The target was a DUF4177 domain-containing protein.

Target sequence: MLKWEYALLVRRRQAATTDVGWEVVFVWYGPDGSMVDVTPYGDTALAHLNRAGDQGWELVAMSEDPSLPGNNELHRYHLKRPKAVTPPPRQRMRAGGRPRRTISG

Starting nanobody: EVQLVESGGGVVQPGGSLRLSCAASGSTSYLFFMYWYRQAAGIERELIATISISGRANYVDSVKGRFTISRDNSENTMYLQMNSLRAEDTGLYYCAAERLLPTSANLYWGQGTLVTVSS

Predicted structure:
């Protein structure tokens, strides 16, 4: 049976109307719930989705959270990939490297 | 829940310096952004500085070059070093933190610490 693991890419943008200026960050939540700031590895959601794709992740859904005040934006990209059938070494790899973080059954 | 407690406010002469602290306690995982706001009498609370969990900082123009935001994630504490203080910097300074969960984002506020720049 095919098994899946899931991850979440978050794009968080502050509104342009603040004197602080725009800050766009990208946050990766891995299958273990770890939170990684991946902002240095790409300037756009598309860049991050392609980087995830290079590691076997498929985009399955996107949502926008309107609960943030003002002109702030929060976009969520939900991803899945097949779990490996042979267990690889466990690792945390999202920040700047090729992922070695694979969990198999 | 997250609790934020500011300290370090006081009375200072123009041109002087103060260092504010904000200690976070409670459910402090996922505190991605932390903020300093200030509020002068009769004015809306304004954002003056932000810092991400990775240490990327941004400032409003009126404090650039004079104020430095920093954070120590191991102590769950944020700081604001305020130099070259001016009368217009007088106000109540608030810490805020955004807990960026996979499914939600929540904003938490401190009670404020008073900074008075006597002219």
């Amino acid at each position: 049976m095919l098994k899946w693991e899931y991850a979440l890419l978050v794009r968080r943008r502050q509104a342009a109307t603040t004197d602080v200026g725009w800050e766009v960050v990208f946050v990766w939540y891995g299958p273990d719930g770890s939170m990684v700031d991946v902002t240095p590895y790409g300037d756009t959601a598309l860049a991050h989705l392609n980087r995830a794709g290079d590691q076997g992740w498929e985009l399955v859904a996107m949502s926008e959270d309107p609960s943030l005040p003002g002109n702030n934006e929060l976009h969520r990209y939900h991803l899945k990939r097949p779990k490996a059938v042979t267990p690889p070494p466990r690792q945390r790899m999202r920040a700047g490297g090729r992922p070695r973080r694979t969990i198999s059954g | 829940e997250v609790q934020l407690v500011e300290s370090g406010g006081g009375v200072v002469q123009p041109g002087g310096s103060l260092r504010l602290s904000c200690a976070a306690s409670g459910s402090t995982s996922y505190l991605f952004f932390m903020y300093w706001y200030r509020q002068a009498a009769g004015i809306e609370r304004e954002l003056i500085a932000t810092i991400s969990i990775s240490g990327r900082a941004n400032y409003v123009d009126s404090v650039k070059g004079r104020f430095t935001i920093s954070r120590d994630n191991s102590e769950n504490t944020m700081y604001l070093q305020m130099n070259s203080l001016r009368a217009e910097d007088t106000g109540l300074y608030y810490c805020a933190a955004e807990r960026l969960l996979p499914t939600s984002a929540n904003l938490y506020w401190g009670q404020g610490t008073l900074v008075t720049v006597s002219s």

Nobody measured binding here; every structure and outcome came from a computer prediction.

## Step 1: Position 98

We began by changing the binder's glutamate 98 to aspartate, numbering sequentially along each chain. In the CDR3 loop, Glu98 formed a salt bridge with target Arg12. Predicted binding was much weaker, and the binder could no longer be placed reliably. Aspartate kept the charge but was one carbon shorter, so reach may have mattered.

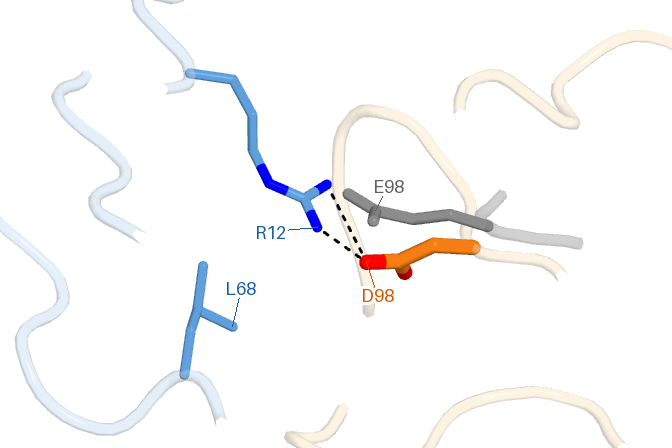
Glutamate 98 to aspartate, with the old side chain in gray, the new one in orange, and target Arg12 and Leu68 in blue. These views use one predicted model apiece and draw its polar contacts as dashes; the text follows the consensus of the predictions, so the two can differ.

## Step 2: Position 100

Also in CDR3, we changed leucine 100 to aspartate. The leucine rested against target Leu74, and its backbone hydrogen-bonded to target Tyr29. This variant came out far behind in the prediction, with no dependable structure for the complex. A charge was probably costly to bury against a hydrophobic neighbor.

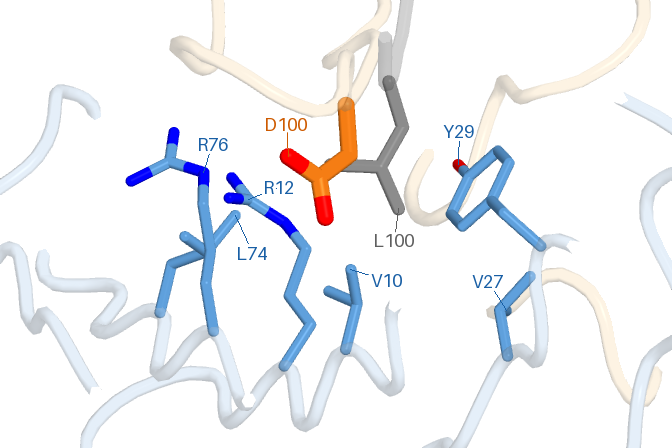
Leucine 100 to aspartate, with target Arg12, Tyr29 and Leu74.

## Step 3: Positions 98 and 104

Two CDR3 replacements came together: glutamate 98 to phenylalanine and serine 104 to leucine. Glu98 paired with target Arg12, while Ser104 only grazed target Asp65 and Arg76. The modelled interaction got much weaker, and its geometry became uncertain. Losing the salt bridge was a plausible cause, though the leucine could have contributed.

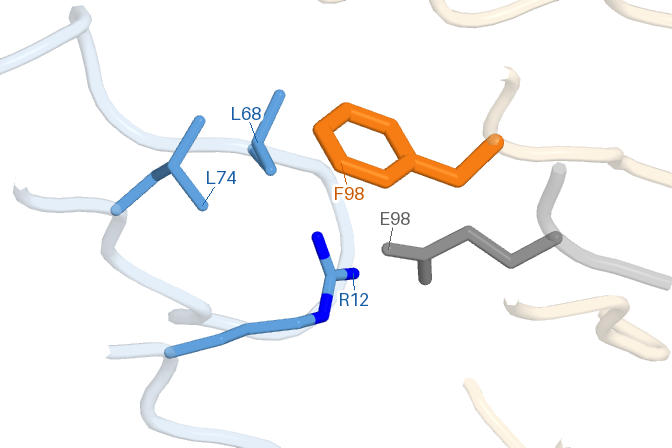
Glutamate 98 to phenylalanine, near target Arg12, Leu68 and Leu74.

## Step 4: Position 53

In CDR2, we changed isoleucine 53 to leucine, at a spot that lay against target Met35. Predicted binding was about the same. Leucine made only light contact with target Met35 and Asp37, suggesting that close packing here was not critical. We kept isoleucine.

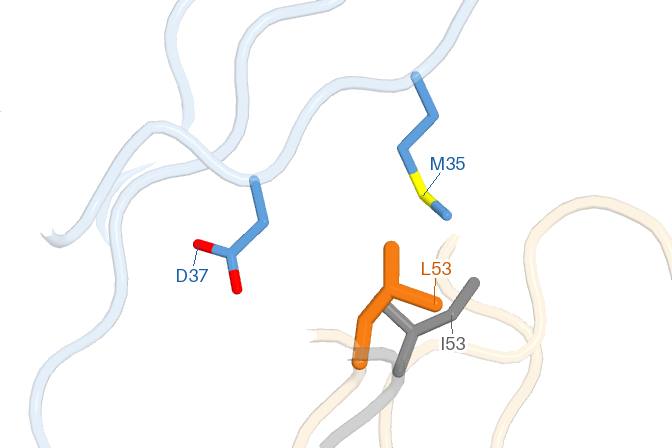
Isoleucine 53 to leucine, beside target Met35 and Asp37.

## Step 5: Position 50

Next came threonine 50 to aspartate, where CDR2 brushed target Gln14. The variant was expected to be a weaker binder. No trustworthy arrangement emerged, but the charge may have lost access to water without finding a partner.

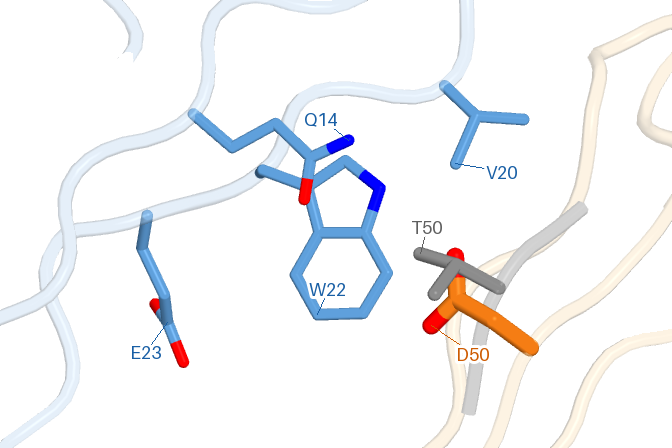
Threonine 50 to aspartate, with target Gln14, Trp22 and Glu23.

## Step 6: Positions 98 and 103

Back in CDR3, we combined glutamate 98 to glutamine with threonine 103 to glycine. Glu98 held target Arg12, and the backbone of Thr103 hydrogen-bonded to target Arg76. In the prediction, the pair came out far behind, leaving the contacts unresolved. Glutamine lacked the charge for a salt bridge, and glycine may have loosened the loop; either could have been responsible.

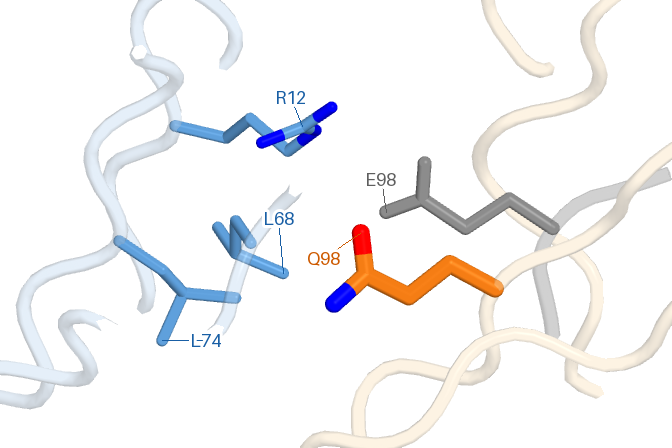
Glutamate 98 to glutamine, near target Arg12, Leu68 and Leu74.

## Step 7: Positions 33 and 35

In CDR1, we changed phenylalanine 33 to tyrosine and tyrosine 35 to leucine. Phe33 leaned on target Arg12 and Val25, while Tyr35 skimmed target Arg12 and Gln14. The modelled interaction was essentially unchanged in strength. Tyr33 lightly touched target Arg12, Glu23 and Val25, and Leu35 had no lasting contact. Perhaps the original contacts added little, or the two effects cancelled. Neither replacement was kept.

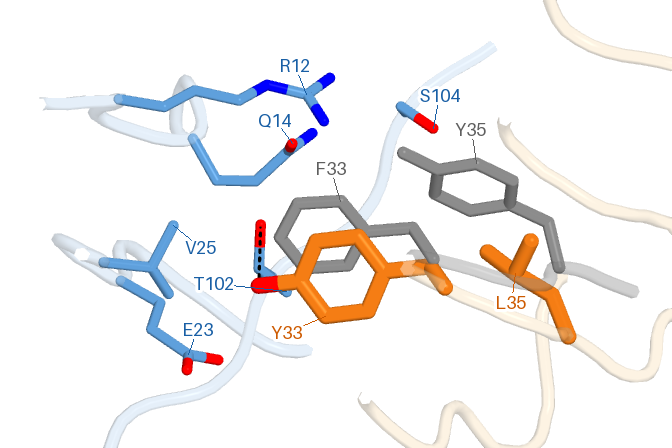
Phenylalanine 33 to tyrosine and tyrosine 35 to leucine, with target Arg12, Gln14, Glu23 and Val25.

## Step 8: Position 59

We then tried tyrosine 59 to isoleucine in CDR2, where the tyrosine just reached target Asp19 and Val20. The variant came out level in the prediction. Isoleucine made no persistent contact, so this side chain seemed to matter little, and tyrosine stayed.

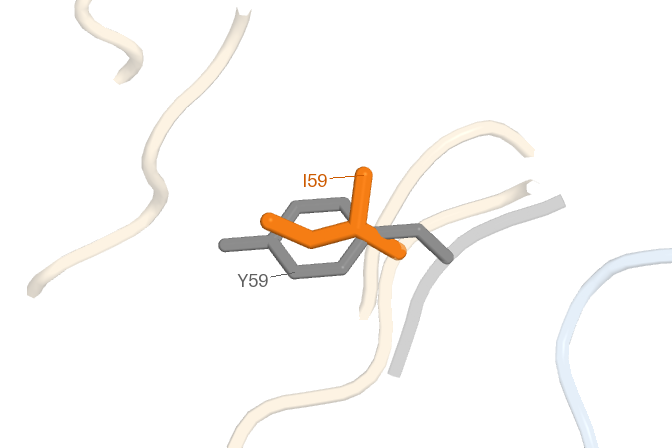
Tyrosine 59 to isoleucine, with no target residue close enough to draw.

## Step 9: Position 101

This step changed leucine 101 to tryptophan, at a CDR3 site in glancing contact with target Tyr29 and Arg76. Predicted binding became far weaker, and the binder's placement was uncertain. The leucine's slight contacts did not explain so large a loss, although the bulky ring might have disturbed the neighboring loop residues.

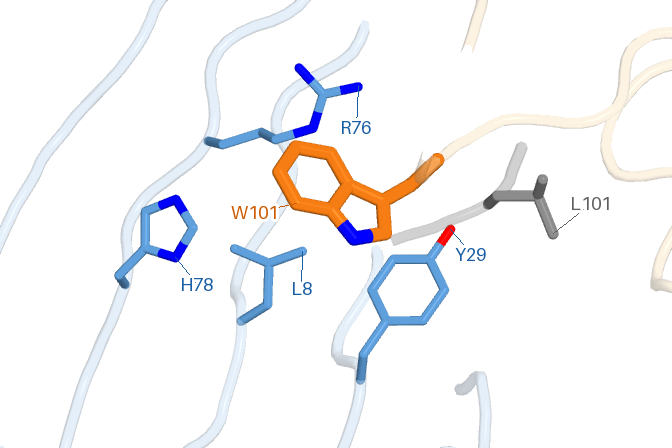
Leucine 101 to tryptophan, laid onto the parent's pose, with target Leu8, Tyr29, Arg76 and His78.

## Step 10: Position 58

In CDR2, we changed asparagine 58 to arginine. The asparagine hydrogen-bonded to target Glu23. The result was expected to bind about as well as the parent sequence. Arginine formed a salt bridge with target Glu23 and a hydrogen bond to the backbone of target Val20, packing against both. The cost of immobilizing a long, charged side chain may have offset those gains, and Asn58 remained.

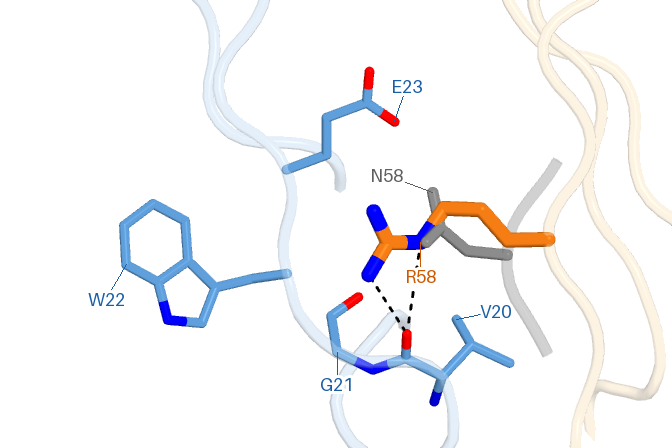
Asparagine 58 to arginine, alongside target Val20 and Glu23.

## Step 11: Position 56

Nearby in CDR2, we changed arginine 56 to tyrosine. Arg56 lay against target Thr39. The modelled interaction got weaker, and tyrosine found no stable partner on the target. A flexible, positive side chain probably suited this area, with the target's acidic Glu23 nearby, better than a rigid ring.

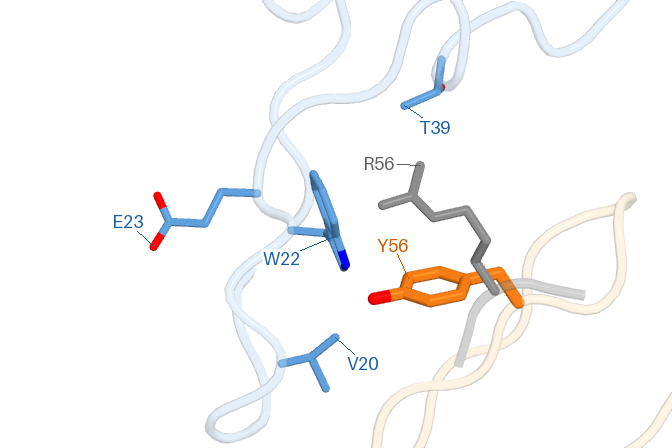
Arginine 56 to tyrosine, with target Trp22, Glu23 and Thr39.

## Step 12: Positions 30 and 106

We paired tyrosine 30 to asparagine in CDR1 with asparagine 106 to aspartate in CDR3. Tyr30 nestled against target Tyr29 and Met35 and hydrogen-bonded to the backbone of target Gly33; Asn106 had no regular contact. This design was expected to be a much weaker binder, and no reliable complex emerged. Losing the ring and its hydrogen bond seemed the likelier cause, but neither replacement was tested alone.

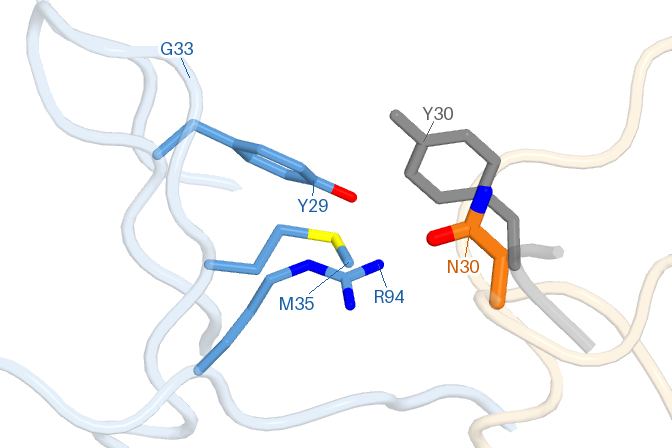
Tyrosine 30 to asparagine, near target Tyr29, Gly33 and Met35.

## Step 13: Positions 31 and 52

Working from the starting sequence, we changed leucine 31 to isoleucine in CDR1 and serine 52 to threonine in CDR2. Leu31 had no consistent target contact, and Ser52 grazed target Glu23 and Asp37. The pair came out ahead in the prediction and became the parent sequence.

Ile31 now brushed target Met35, while Thr52 lightly touched target Val25 as well as Glu23 and Asp37. Such faint contacts explained little. Both new side chains branched close to the backbone and may have steadied their loops, but this step could not divide the credit.

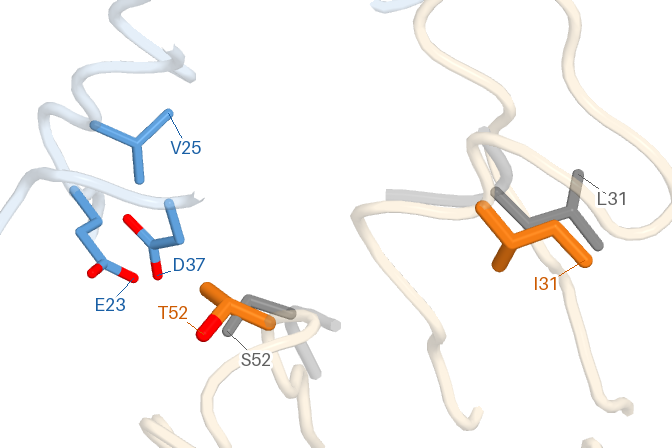
Serine 52 to threonine and leucine 31 to isoleucine, with target Glu23, Val25 and Asp37.

## Step 14: Position 33

Next we changed phenylalanine 33 to serine. In this parent sequence, the CDR1 ring pressed against target Arg12, Gln14 and Val25. Predicted binding was stronger, and we carried the serine forward.

Ser33 hydrogen-bonded to target Gln14, and contacts shifted elsewhere. Binder Tyr35 gained packing against target Ala15, and framework Leu47 against target Ala15 and Ala16, while framework Val60 lost its hold on target Asp19 and Val20. Removing the ring probably let this stretch of the target settle differently against the binder.

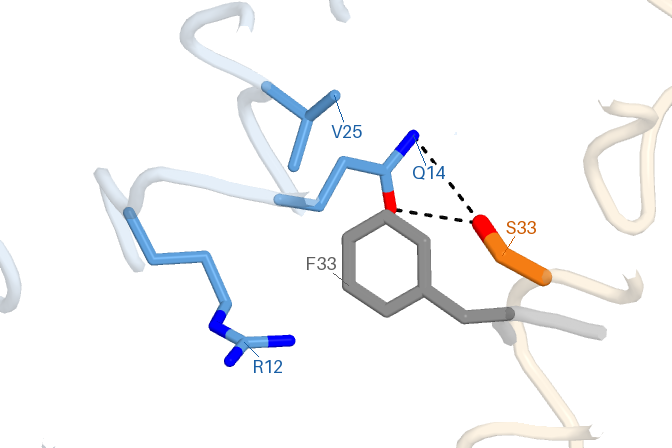
Phenylalanine 33 to serine, among target Arg12, Gln14 and Val25.

## Step 15: Position 54

In CDR2, we changed serine 54 to glycine. The serine both packed against target Asp37 and hydrogen-bonded to it. The modelled interaction got stronger, so glycine joined the parent sequence. It retained only a faint contact with that aspartate, which did not explain the gain. Glycine may have allowed the loop a more comfortable turn.

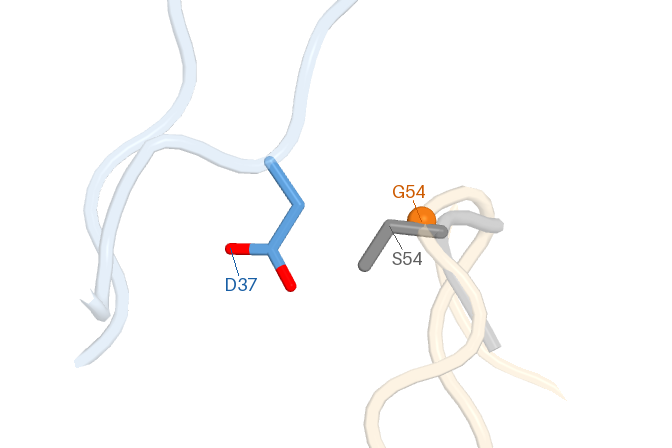
Serine 54 to glycine, beside target Asp37.

## Step 16: Position 31

We changed isoleucine 31 to leucine, restoring the original CDR1 residue where isoleucine brushed target Met35. The variant came out far behind in the prediction and could not be positioned with confidence. This isolated Ile31 as important in the current parent sequence. Given its slight contact, it may have worked by shaping the loop between binder Tyr30 and Phe32.

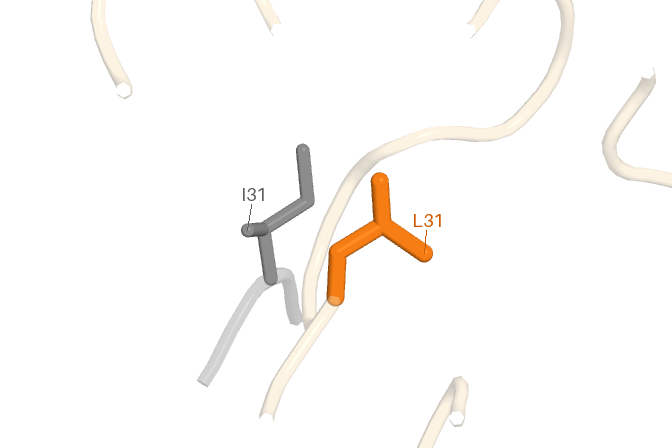
Isoleucine 31 to leucine, with no target residue within drawing range.

## Step 17: Position 33

Also in CDR1, we tried serine 33 to tyrosine. Ser33 hydrogen-bonded to target Gln14. Predicted binding was much weaker. Tyrosine also bonded to that glutamine and even packed against it, but binder Tyr35 lost its packing with target Ala15, and binder Leu47 with target Ala15 and Ala16. Like phenylalanine, tyrosine seemed too bulky to allow that fit, consistent with the lack of change in step 7.

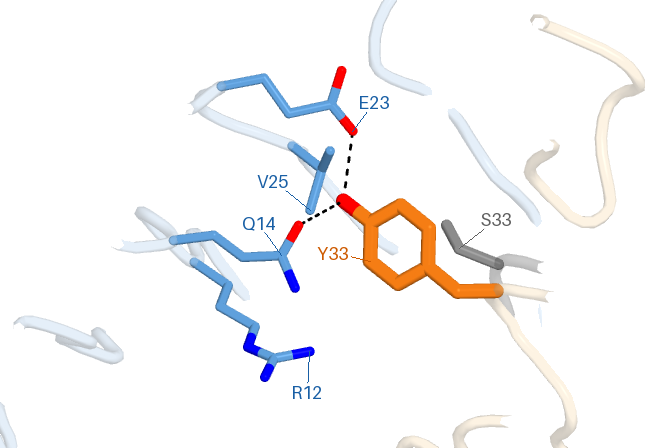
Serine 33 to tyrosine, among target Arg12, Gln14, Glu23 and Val25.

## Step 18: Position 98

In CDR3, we changed glutamate 98 to isoleucine, at the salt bridge with target Arg12. The variant was expected to be a weaker binder than the parent sequence. Isoleucine only skimmed target Arg12 and Gln14. Every replacement here gave up glutamate's charge or its reach, suggesting that both mattered. This loss was milder than the earlier ones, perhaps because the rest of the interface now gave more support.

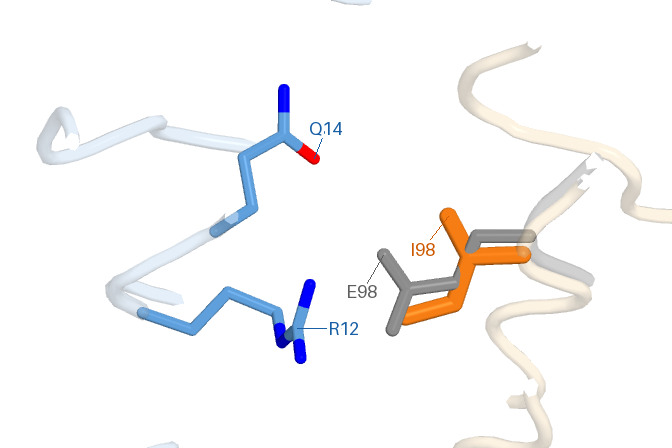
Glutamate 98 to isoleucine, with target Arg12 and Gln14.

## What the predictions favored

The best design came from step 15 and carried Ile31, Ser33, Thr52 and Gly54. Its predicted binding was far stronger than that of the starting nanobody, and its interface was modelled with confidence.

Final sequence: EVQLVESGGGVVQPGGSLRLSCAASGSTSYIFSMYWYRQAAGIERELIATITIGGRANYVDSVKGRFTISRDNSENTMYLQMNSLRAEDTGLYYCAAERLLPTSANLYWGQGTLVTVSS

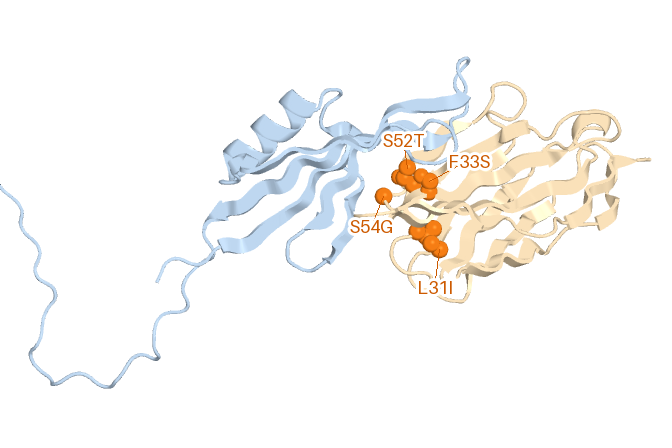
The whole final complex, with the target in pale blue, the binder in pale orange, and side chains that differ from the start as orange spheres.

So what did this target want? In CDR3, the predictions favored glutamate at 98, paired with target Arg12, and a hydrophobic leucine at 100, packed against the same arginine. The backbone of Leu100 bonded to target Tyr29, and those of Pro102 and Thr103 to target Arg76.

In CDR1, the favored design placed aromatic Tyr30 and Phe32 across the strand surface formed by target Val25, Val27, Tyr29 and Met35, though Phe32 was never varied. Isoleucine was preferred at 31. A small, polar serine at 33 bonded to target Gln14 and apparently left room for binder Tyr35 and Leu47 to reach target Ala15.

In CDR2, the favored design met the target's acidic residues with polar and positive side chains: Thr52 hydrogen-bonded to target Asp37, and Arg56 formed salt bridges with target Glu23 and Asp37. Glycine was preferred at 54, while 53, 58 and 59 tolerated the replacements tried.

The predictions argued against shortening or neutralizing Glu98, putting aspartate at 50 or 100, restoring leucine at 31, and placing bulky rings at 33, 56 or 101.